# Substitutions in a minibinder against nucleoside 2-deoxyribosyltransferase

A phenylalanine stands out from a helix of the target, nucleoside 2-deoxyribosyltransferase from Pelotomaculum, in a site that mixes leucines and tyrosines with polar residues. A 63-residue minibinder faces it with two helices. All structures and binding outcomes here are computed predictions, and none comes from an assay.

Target sequence: MLVYLAGAISWYIRNNKFNECLKWRISLTEKLNMLDVKCFNACTNLKQNMLYTNLSNLKQNVFYLSESDIIIVNTDHILESPGTIFELTYCYLKQKPVIGLGINENINSSFHLSSCIDQYLKDEDEVVEYIKSLYHLEIK

Starting binder: MVIRIIKKGDVSEETEEKPLFALALFRAFMRSSDDGGVSPDDKKYYLEFLRRFANNNGFELIA

This is the structural model for those sequences.
Amino acid sequence: MLVYLAGAISWYIRNNKFNECLKWRISLTEKLNMLDVKCFNACTNLKQNMLYTNLSNLKQNVFYLSESDIIIVNTDHILESPGTIFELTYCYLKQKPVIGLGINENINSSFHLSSCIDQYLKDEDEVVEYIKSLYHLEIK
Amino acid sequence: MVIRIIKKGDVSEETEEKPLFALALFRAFMRSSDDGGVSPDDKKYYLEFLRRFANNNGFELIA
């Protein structure tokens, strides 16, 4: 089983906060690995430049989106995240399930963007319990 | 730049909703990219993705 970890990256890089967008991805990956669930973490595939490359990052991520069973999107700074907006567009058009991590992120200022997220969960533990229950998984 | 999606023929109401929704999301993507967070190659890829989707659903993307 493969889970895609979506969320803002470029905003965190521009604001010297890259560790914040990396930390939750590592943390959730470790928790889901206890259920034998694999995660895609886009932070580990960034090019040396870390801003952008001559290759399309969207094209590379689309492959992993197509292979993923479910998408977890961290809702912080989505309005400032073009990569995340595209990923949500892809999931809407391809009918991929999308679960929001974080209830207090206000994306309701964009009806279309907020409509791409099927359900919101407050923290990583709720995400882990949701996936465990939905797919009948057990801790290893 | 003005981007539009037009019908090529008869489509169901449900089919018509998705291209218009995707166009609204593309506009959100473009607004979020004005601060330099998106490469030219990513913009091109997104436009081609939308063009393919529109064509496959009986629409044409006009840029």
């Amino acid at each position: 089983m493969l889970v895609y970890l979506a969320g803002a990256i470029s905003w965190y890089i521009r604001n010297n906060k890259f560790n914040e967008c990396l930390k939750w991805r590592i943390s959730l990956t470790e928790k889901l690995n206890m259920l034998d669930v694999k995660c895609f973490n886009a932070c580990t595939n960034l090019k040396q430049n870390m801003l952008y490359t001559n290759l399309s990052n969207l094209k590379q991520n689309v492959f992993y989106l197509s292979e993923s069973d479910i998408i977890i999107v961290n809702t912080d700074h989505i309005l400032e995240s073009p990569g995340t907006i595209f990923e949500l567009t892809y999931c809407y058009l391809k009918q991929k399930p999308v679960i929001g991590l974080g209830i207090n992120e206000n994306i309701n200022s964009s009806f279309h963007l907020s409509s791409c997220i099927d359900q919101y969960l407050k923290d990583e533990d709720e995400v882990v319990e949701y996936i465990k229950s939905l797919y009948h998984l057990e801790i290893k | 730049m003005v981007i539009r999606i037009i019908k090529k023929g008869d489509v169901s109401e449900e089919t018509e909703e998705k291209p218009l929704f995707a166009l609204a999301l593309f506009r959100a993507f473009m607004r979020s990219s004005d601060d330099g967070g998106v490469s030219p190659d990513d913009k091109k890829y997104y436009l081609e993705f939308l063009r393919r989707f529109a064509n496959n659903n009986g629409f044409e993307l006009i840029a």

That phenylalanine is the target's F86, initially covered by Y45, Y46 and F49 of binder helix 2. On binder helix 1, F21 and L25 lie against the target around H112.

## Trial 1: S32A and D42Y

What happens with S32A in the binder's helix 1 and D42Y in helix 2?

The pair is predicted to be very helpful and gives the best design so far. A32 keeps the serine's contacts with target E80 and P82. D42 lay against target S56 and L58 and hydrogen-bonded to the backbone of N57 and L58; tyrosine gives up those bonds and rests on target L58 and F86. Covering more nonpolar surface may explain the gain, though neither substitution is tested alone.

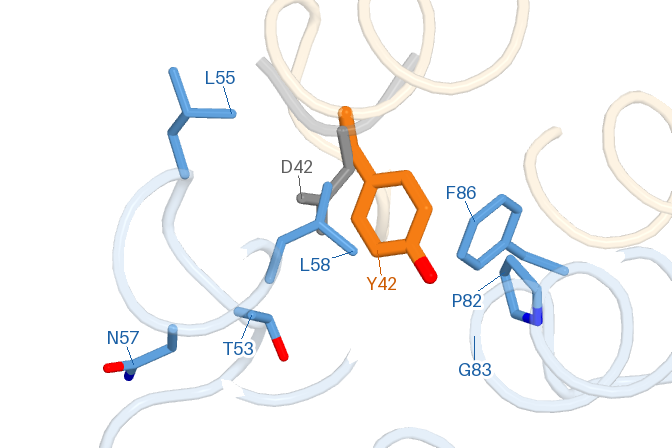
D42Y near target L58, P82 and F86, with the old side chain gray, the new one orange and target residues blue. Only one of the repeated predictions is pictured each time, with dashes for its possible hydrogen bonds; a bond that most other predictions lack is treated as absent in the text.

## Trial 2: V11L and A28E

How does the binder fare with V11L in a loop and A28E in helix 1?

Together they are predicted to be helpful, and both are kept. Position 11 has no lasting contact either way. A28 touched target I85, while the longer glutamate also reaches L113 and hydrogen-bonds to S110. Binder R31 gains a bond to the target's L79 backbone, and A32 leaves target E80. The new polar links plausibly steady helix 1.

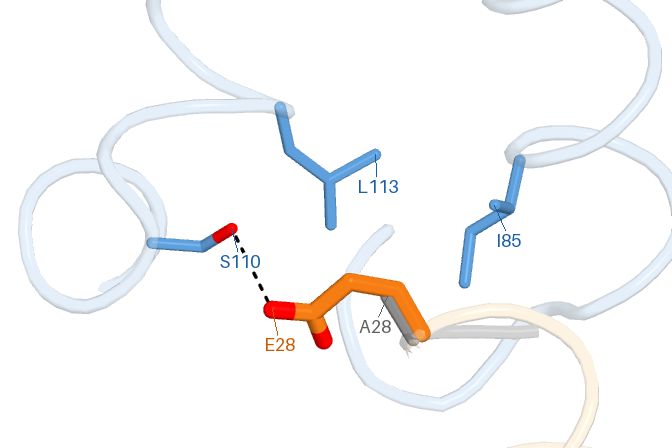
A28E beside target I85, S110 and L113.

## Trial 3: Y45D, Y46K and N56E

What if helix 2 takes on three charges, through Y45D, Y46K and N56E?

This set, predicted to be helpful, is carried forward. Y45 touched target L55, L58 and V62, whereas aspartate touches only L55. K46 loses the tyrosine's hydrogen bond to target T89 but lies along L58 and F86, as lysine's long carbon chain allows. Position 56, previously unengaged, forms a salt bridge with target K94, and binder F26 gains target T89. These additions may outweigh the lost aromatic packing.

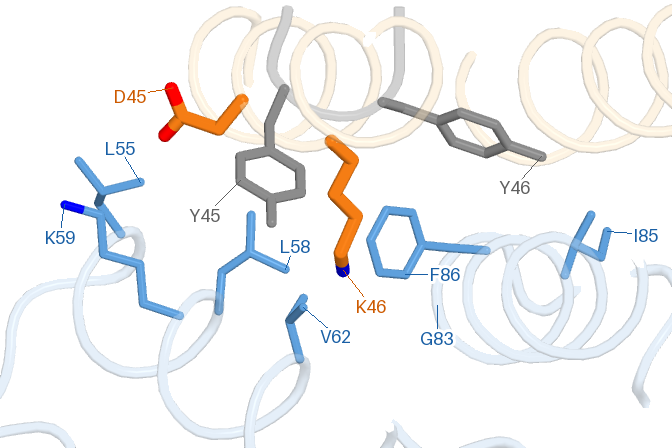
Y45D and Y46K with target L55, L58, V62 and F86.

## Trial 4: E14P, P40D and Y42D

What comes of E14P in a loop, with P40D and Y42D in helix 2?

The combination is predicted to be helpful and becomes the best design so far. Positions 14 and 40 make no steady contact before or after. Y42, by now against target P82 and bonded to the G83 backbone, reverts to an aspartate that hydrogen-bonds to target N54. Both directions of this swap have accompanied gains, so its value may depend on its neighbors, or the other substitutions may be responsible.

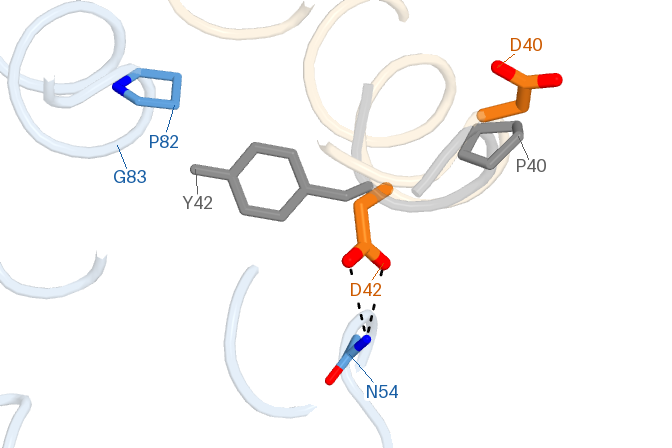
Y42D and P40D with target N54, P82 and G83.

## Trial 5: L25A and F29W

How does helix 1 respond to L25A and F29W?

The pair is predicted to be very harmful, leaving no reliable bound arrangement, and is dropped. L25 sat among target T89, Y92, H112, L113 and C116, and F29 against target P82 and F86. Alanine probably leaves a cavity, while tryptophan may crowd its patch.

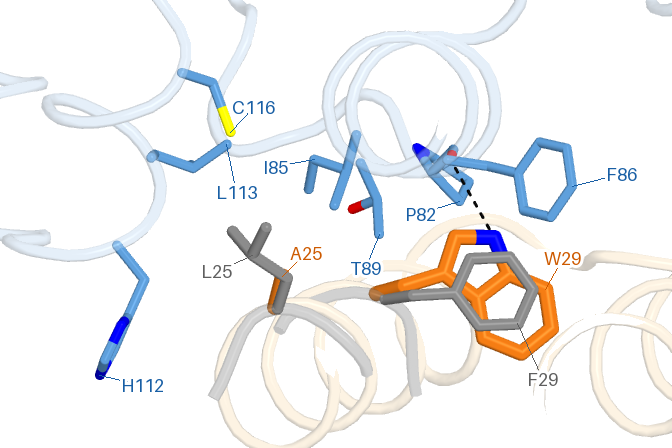
L25A and F29W with target P82, F86, T89, H112 and L113.

## Trial 6: F26I and K46H

What do F26I in helix 1 and K46H in helix 2 do?

They are predicted to be harmless but bring no gain, so neither is kept. F26 lay on target T89 and L93, while isoleucine only grazes T89. Histidine preserves the lysine's contacts with target L58 and F86. Both binder positions seem to allow some latitude.

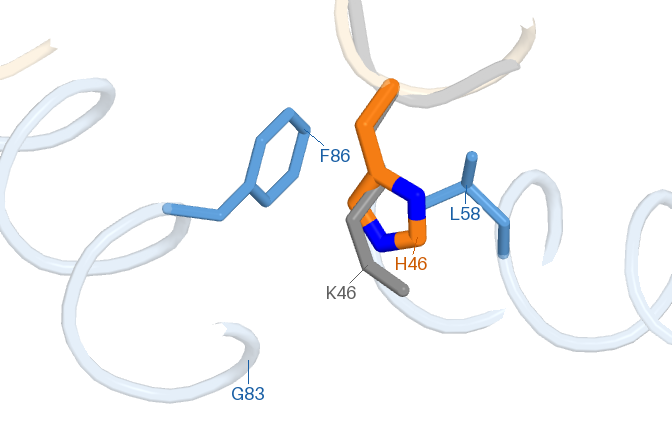
K46H beside target L58, G83 and F86.

## Trial 7: K18F, F26I and A32S

And if K18F, F26I and A32S all enter helix 1?

Predicted to be harmful, the set is discarded. F18 still touches target Y92 and L93 but loses the lysine's hydrogen bond to the L93 backbone. I26 again skims target T89, and S32 stays on target P82 while adding a bond to the L79 backbone. Since F26I was tolerated in trial 6, suspicion falls more on the other two.

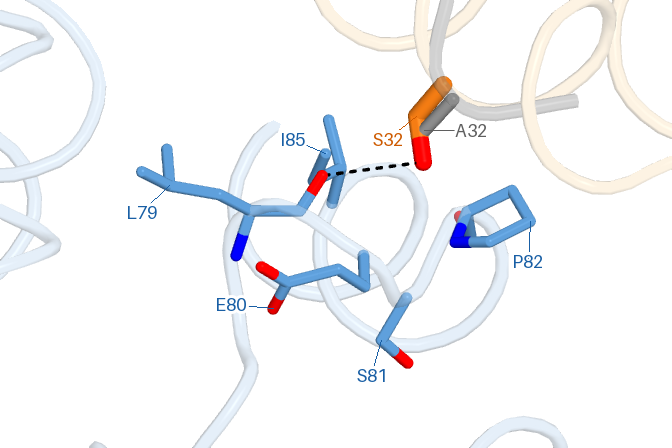
A32S near target L79, E80 and P82.

## Trial 8: K18L, D45W and F49E

Where does K18L in helix 1 lead, alongside D45W and F49E in helix 2?

The change is predicted to be severely harmful and is not kept; the binder cannot be placed with confidence. K18 met target Y92 and L93, D45 met L55, and F49 nestled among target L58, K59, V62 and F86. Burying glutamate in that largely nonpolar patch is a likely cost, though all three could contribute.

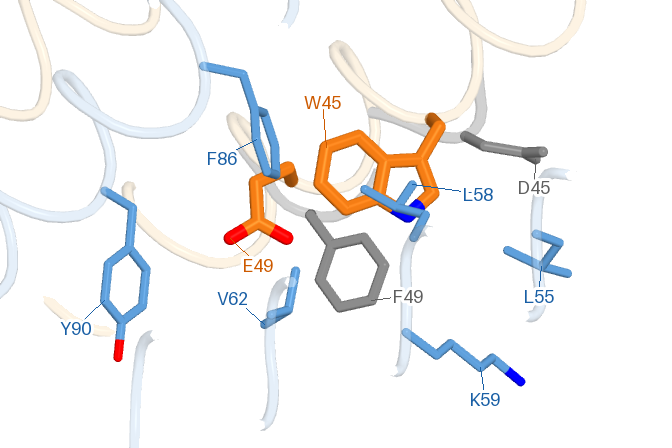
F49E and D45W laid onto the earlier design's pose, with target L55, L58, V62 and F86.

## Trial 9: F26W, K46L and F49W

What about F26W in helix 1, with K46L and F49W in helix 2?

These are predicted to be very harmful and are set aside, with no dependable complex to inspect. Binder F26 covered target T89 and L93, while K46 and F49 shared target L58 and F86. All the replacements are hydrophobic, which suggests that shape matters too: either tryptophan may be too bulky.

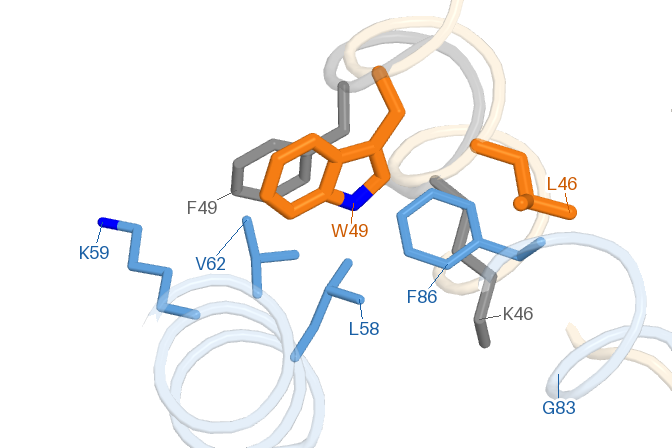
F49W and K46L laid onto the earlier design's pose, with target L58, K59, V62 and F86.

## Trial 10: F26L, D42N and F53M

How do F26L in helix 1 and D42N and F53M in helix 2 turn out?

The trio is predicted to be strongly harmful and is rejected, its placement on the target uncertain. F26 touched target T89 and L93, D42 bonded to target N54, and F53 lay on target F86 and Y90. Removing two rings and a charge may add up, but the contacts identify no single cause.

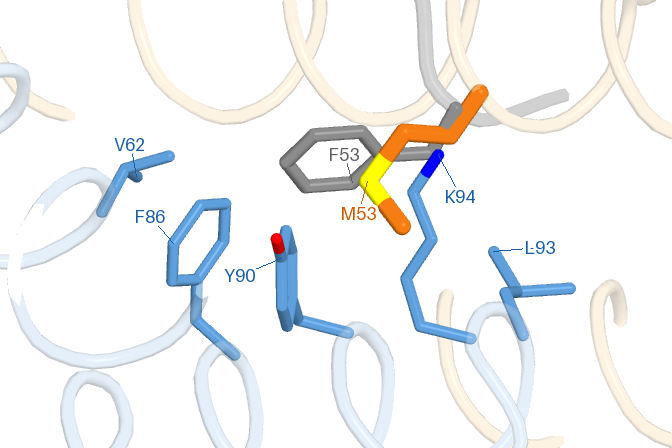
F53M with target F86, Y90 and L93.

## Trial 11: F53A and N55R

What follows from F53A and N55R in helix 2?

The pair is predicted to be harmless, and the best design so far stands. A53 loses target F86 but keeps Y90 and touches L93, while binder position 55 stays unengaged. Binder L50 picks up target Y90, perhaps compensating. The hydrogen bond to the target's L93 backbone passes from binder K18 to binder N57.

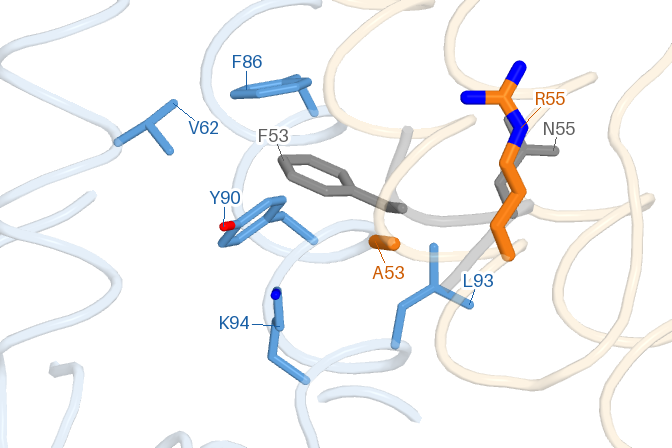
F53A and N55R with target F86, Y90, L93 and K94.

## Trial 12: K18M, R31E and F59L

What is the effect of K18M and R31E in helix 1, plus F59L in strand 2?

The set is predicted to be highly harmful and goes no further. M18 still touches target L93 but loses Y92 and the backbone bond. E31 lacks the arginine's bond to the target's L79 backbone, and binder L59 falls short of target L93. Neither methionine nor glutamate offers a side-chain donor to a backbone carbonyl, which may explain part of the loss.

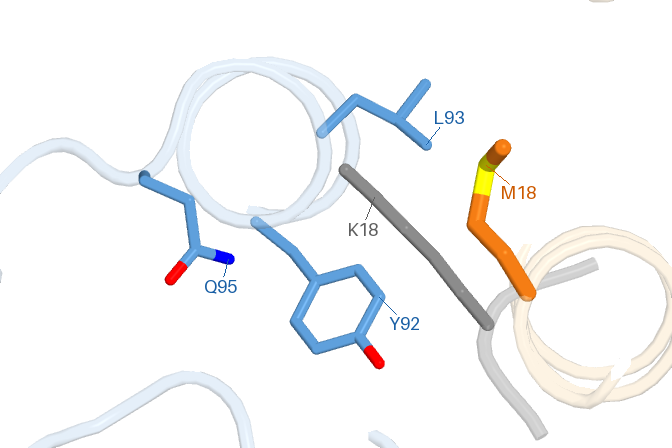
K18M beside target Y92, L93 and Q95.

## Trial 13: F21L and E56P

How does the design take F21L in helix 1 and E56P in helix 2?

This pairing is predicted to be very harmful and is left behind. L21 retains target Y92 and H112 but loses S115. P56 removes the salt bridge to target K94 and, having no backbone NH, may also distort its helix.

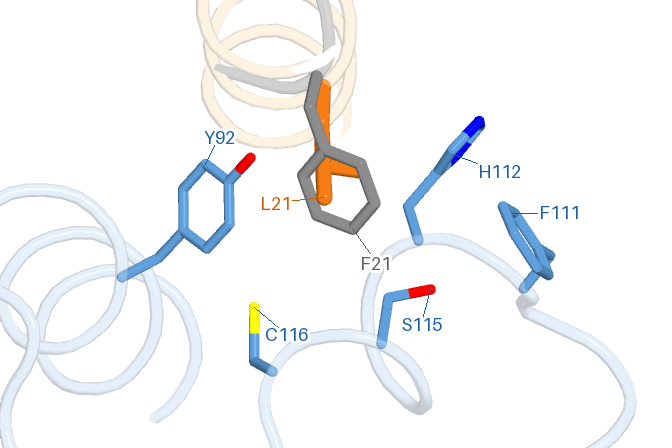
F21L with target Y92, H112 and S115.

## Trial 14: K18F and D45S

What does K18F in helix 1 do when paired with D45S in helix 2?

The two are predicted to be harmful, so the best design so far is unchanged. F18 again meets target Y92 and L93 without the backbone bond. D45 rested on target L55, whereas serine only brushes L55 and L58. K18F has now accompanied two setbacks, though never alone.

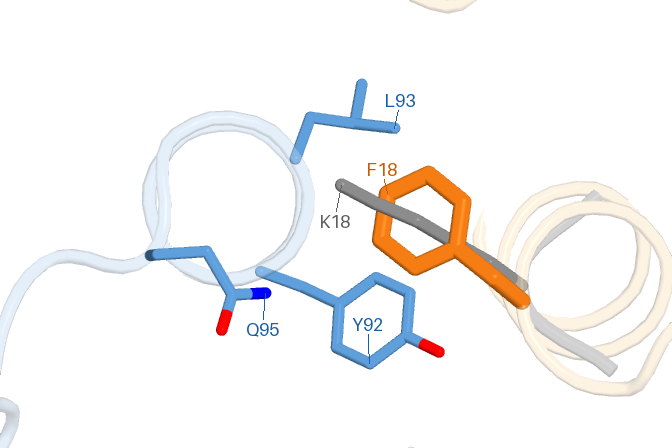
K18F beside target Y92, L93 and Q95.

## Trial 15: L25I and S33N

What happens when helix 1 receives L25I and S33N?

They are predicted to be severely harmful, yielding no trustworthy complex, and are dropped. S33 made only glancing contact with target P82, while L25 was surrounded by target T89, Y92, H112, L113 and C116. L25I is therefore the likelier cause: isoleucine branches nearer the backbone and may fit that pocket poorly.

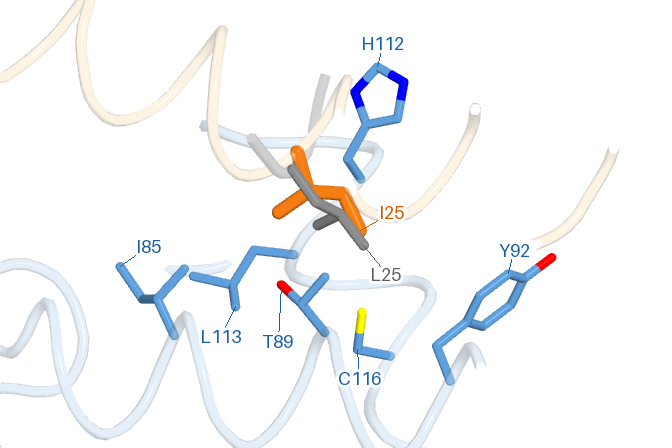
L25I among target T89, Y92, H112, L113 and C116.

## Trial 16: K18R and F49M

How do K18R in helix 1 and F49M in helix 2 compare with the best design so far?

The pair is predicted to be harmful and is not adopted. R18 keeps the lysine's contacts and adds a bond to the target's Y92 backbone. M49 touches target L58, K59, V62 and F86, just as phenylalanine did. These contacts do not explain the decline, although binder N57 does lose target L93.

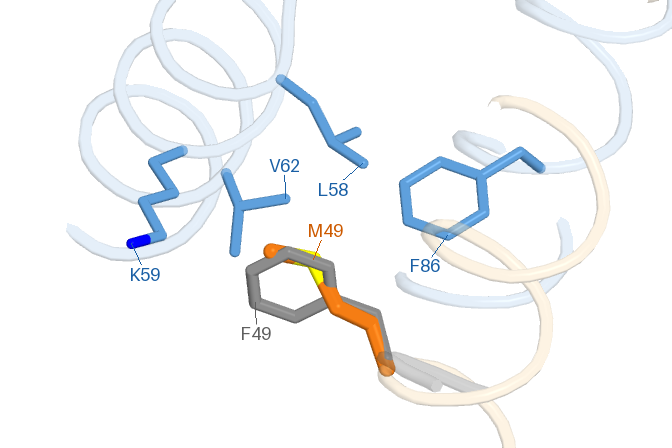
F49M among target L58, K59, V62 and F86.

## The resulting design

The best design overall comes from trial 4 and is predicted to bind far better than the start. It carries V11L, E14P, A28E, S32A, P40D, Y45D, Y46K and N56E, with D42 restored.

Final binder: MVIRIIKKGDLSEPTEEKPLFALALFREFMRASDDGGVSDDDKKDKLEFLRRFANENGFELIA

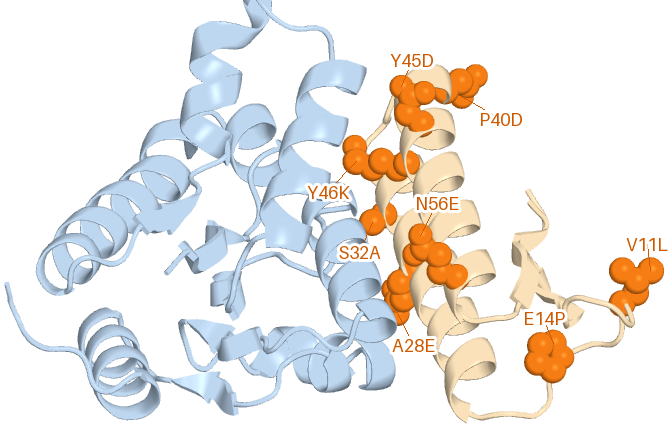
The whole final complex, with the target pale blue, the binder pale orange and side chains that differ from the start as orange spheres.

## What does this target want from a binder?

The predictions favor a closely fitted hydrophobic center: leucine at binder position 25 between target T89 and L113, and phenylalanines at 21 by target Y92 and H112, at 29 by P82 and F86, and at 49 by L58, V62 and F86.

Around it, they favor polar partners. Binder K18 and R31 bond to the target backbone at L93 and L79, while acidic E28, D42 and E56 meet target S110, N54 and K94. Binder positions 26, 46 and 53 tolerate some replacements.

Because substitutions came in groups, individual preferences remain inferences. With that caution, the predictions argue against shrinking or reshaping binder L25, replacing F49 or K18, reversing the charge of R31, putting tryptophan into the interface, or trading E56 for proline.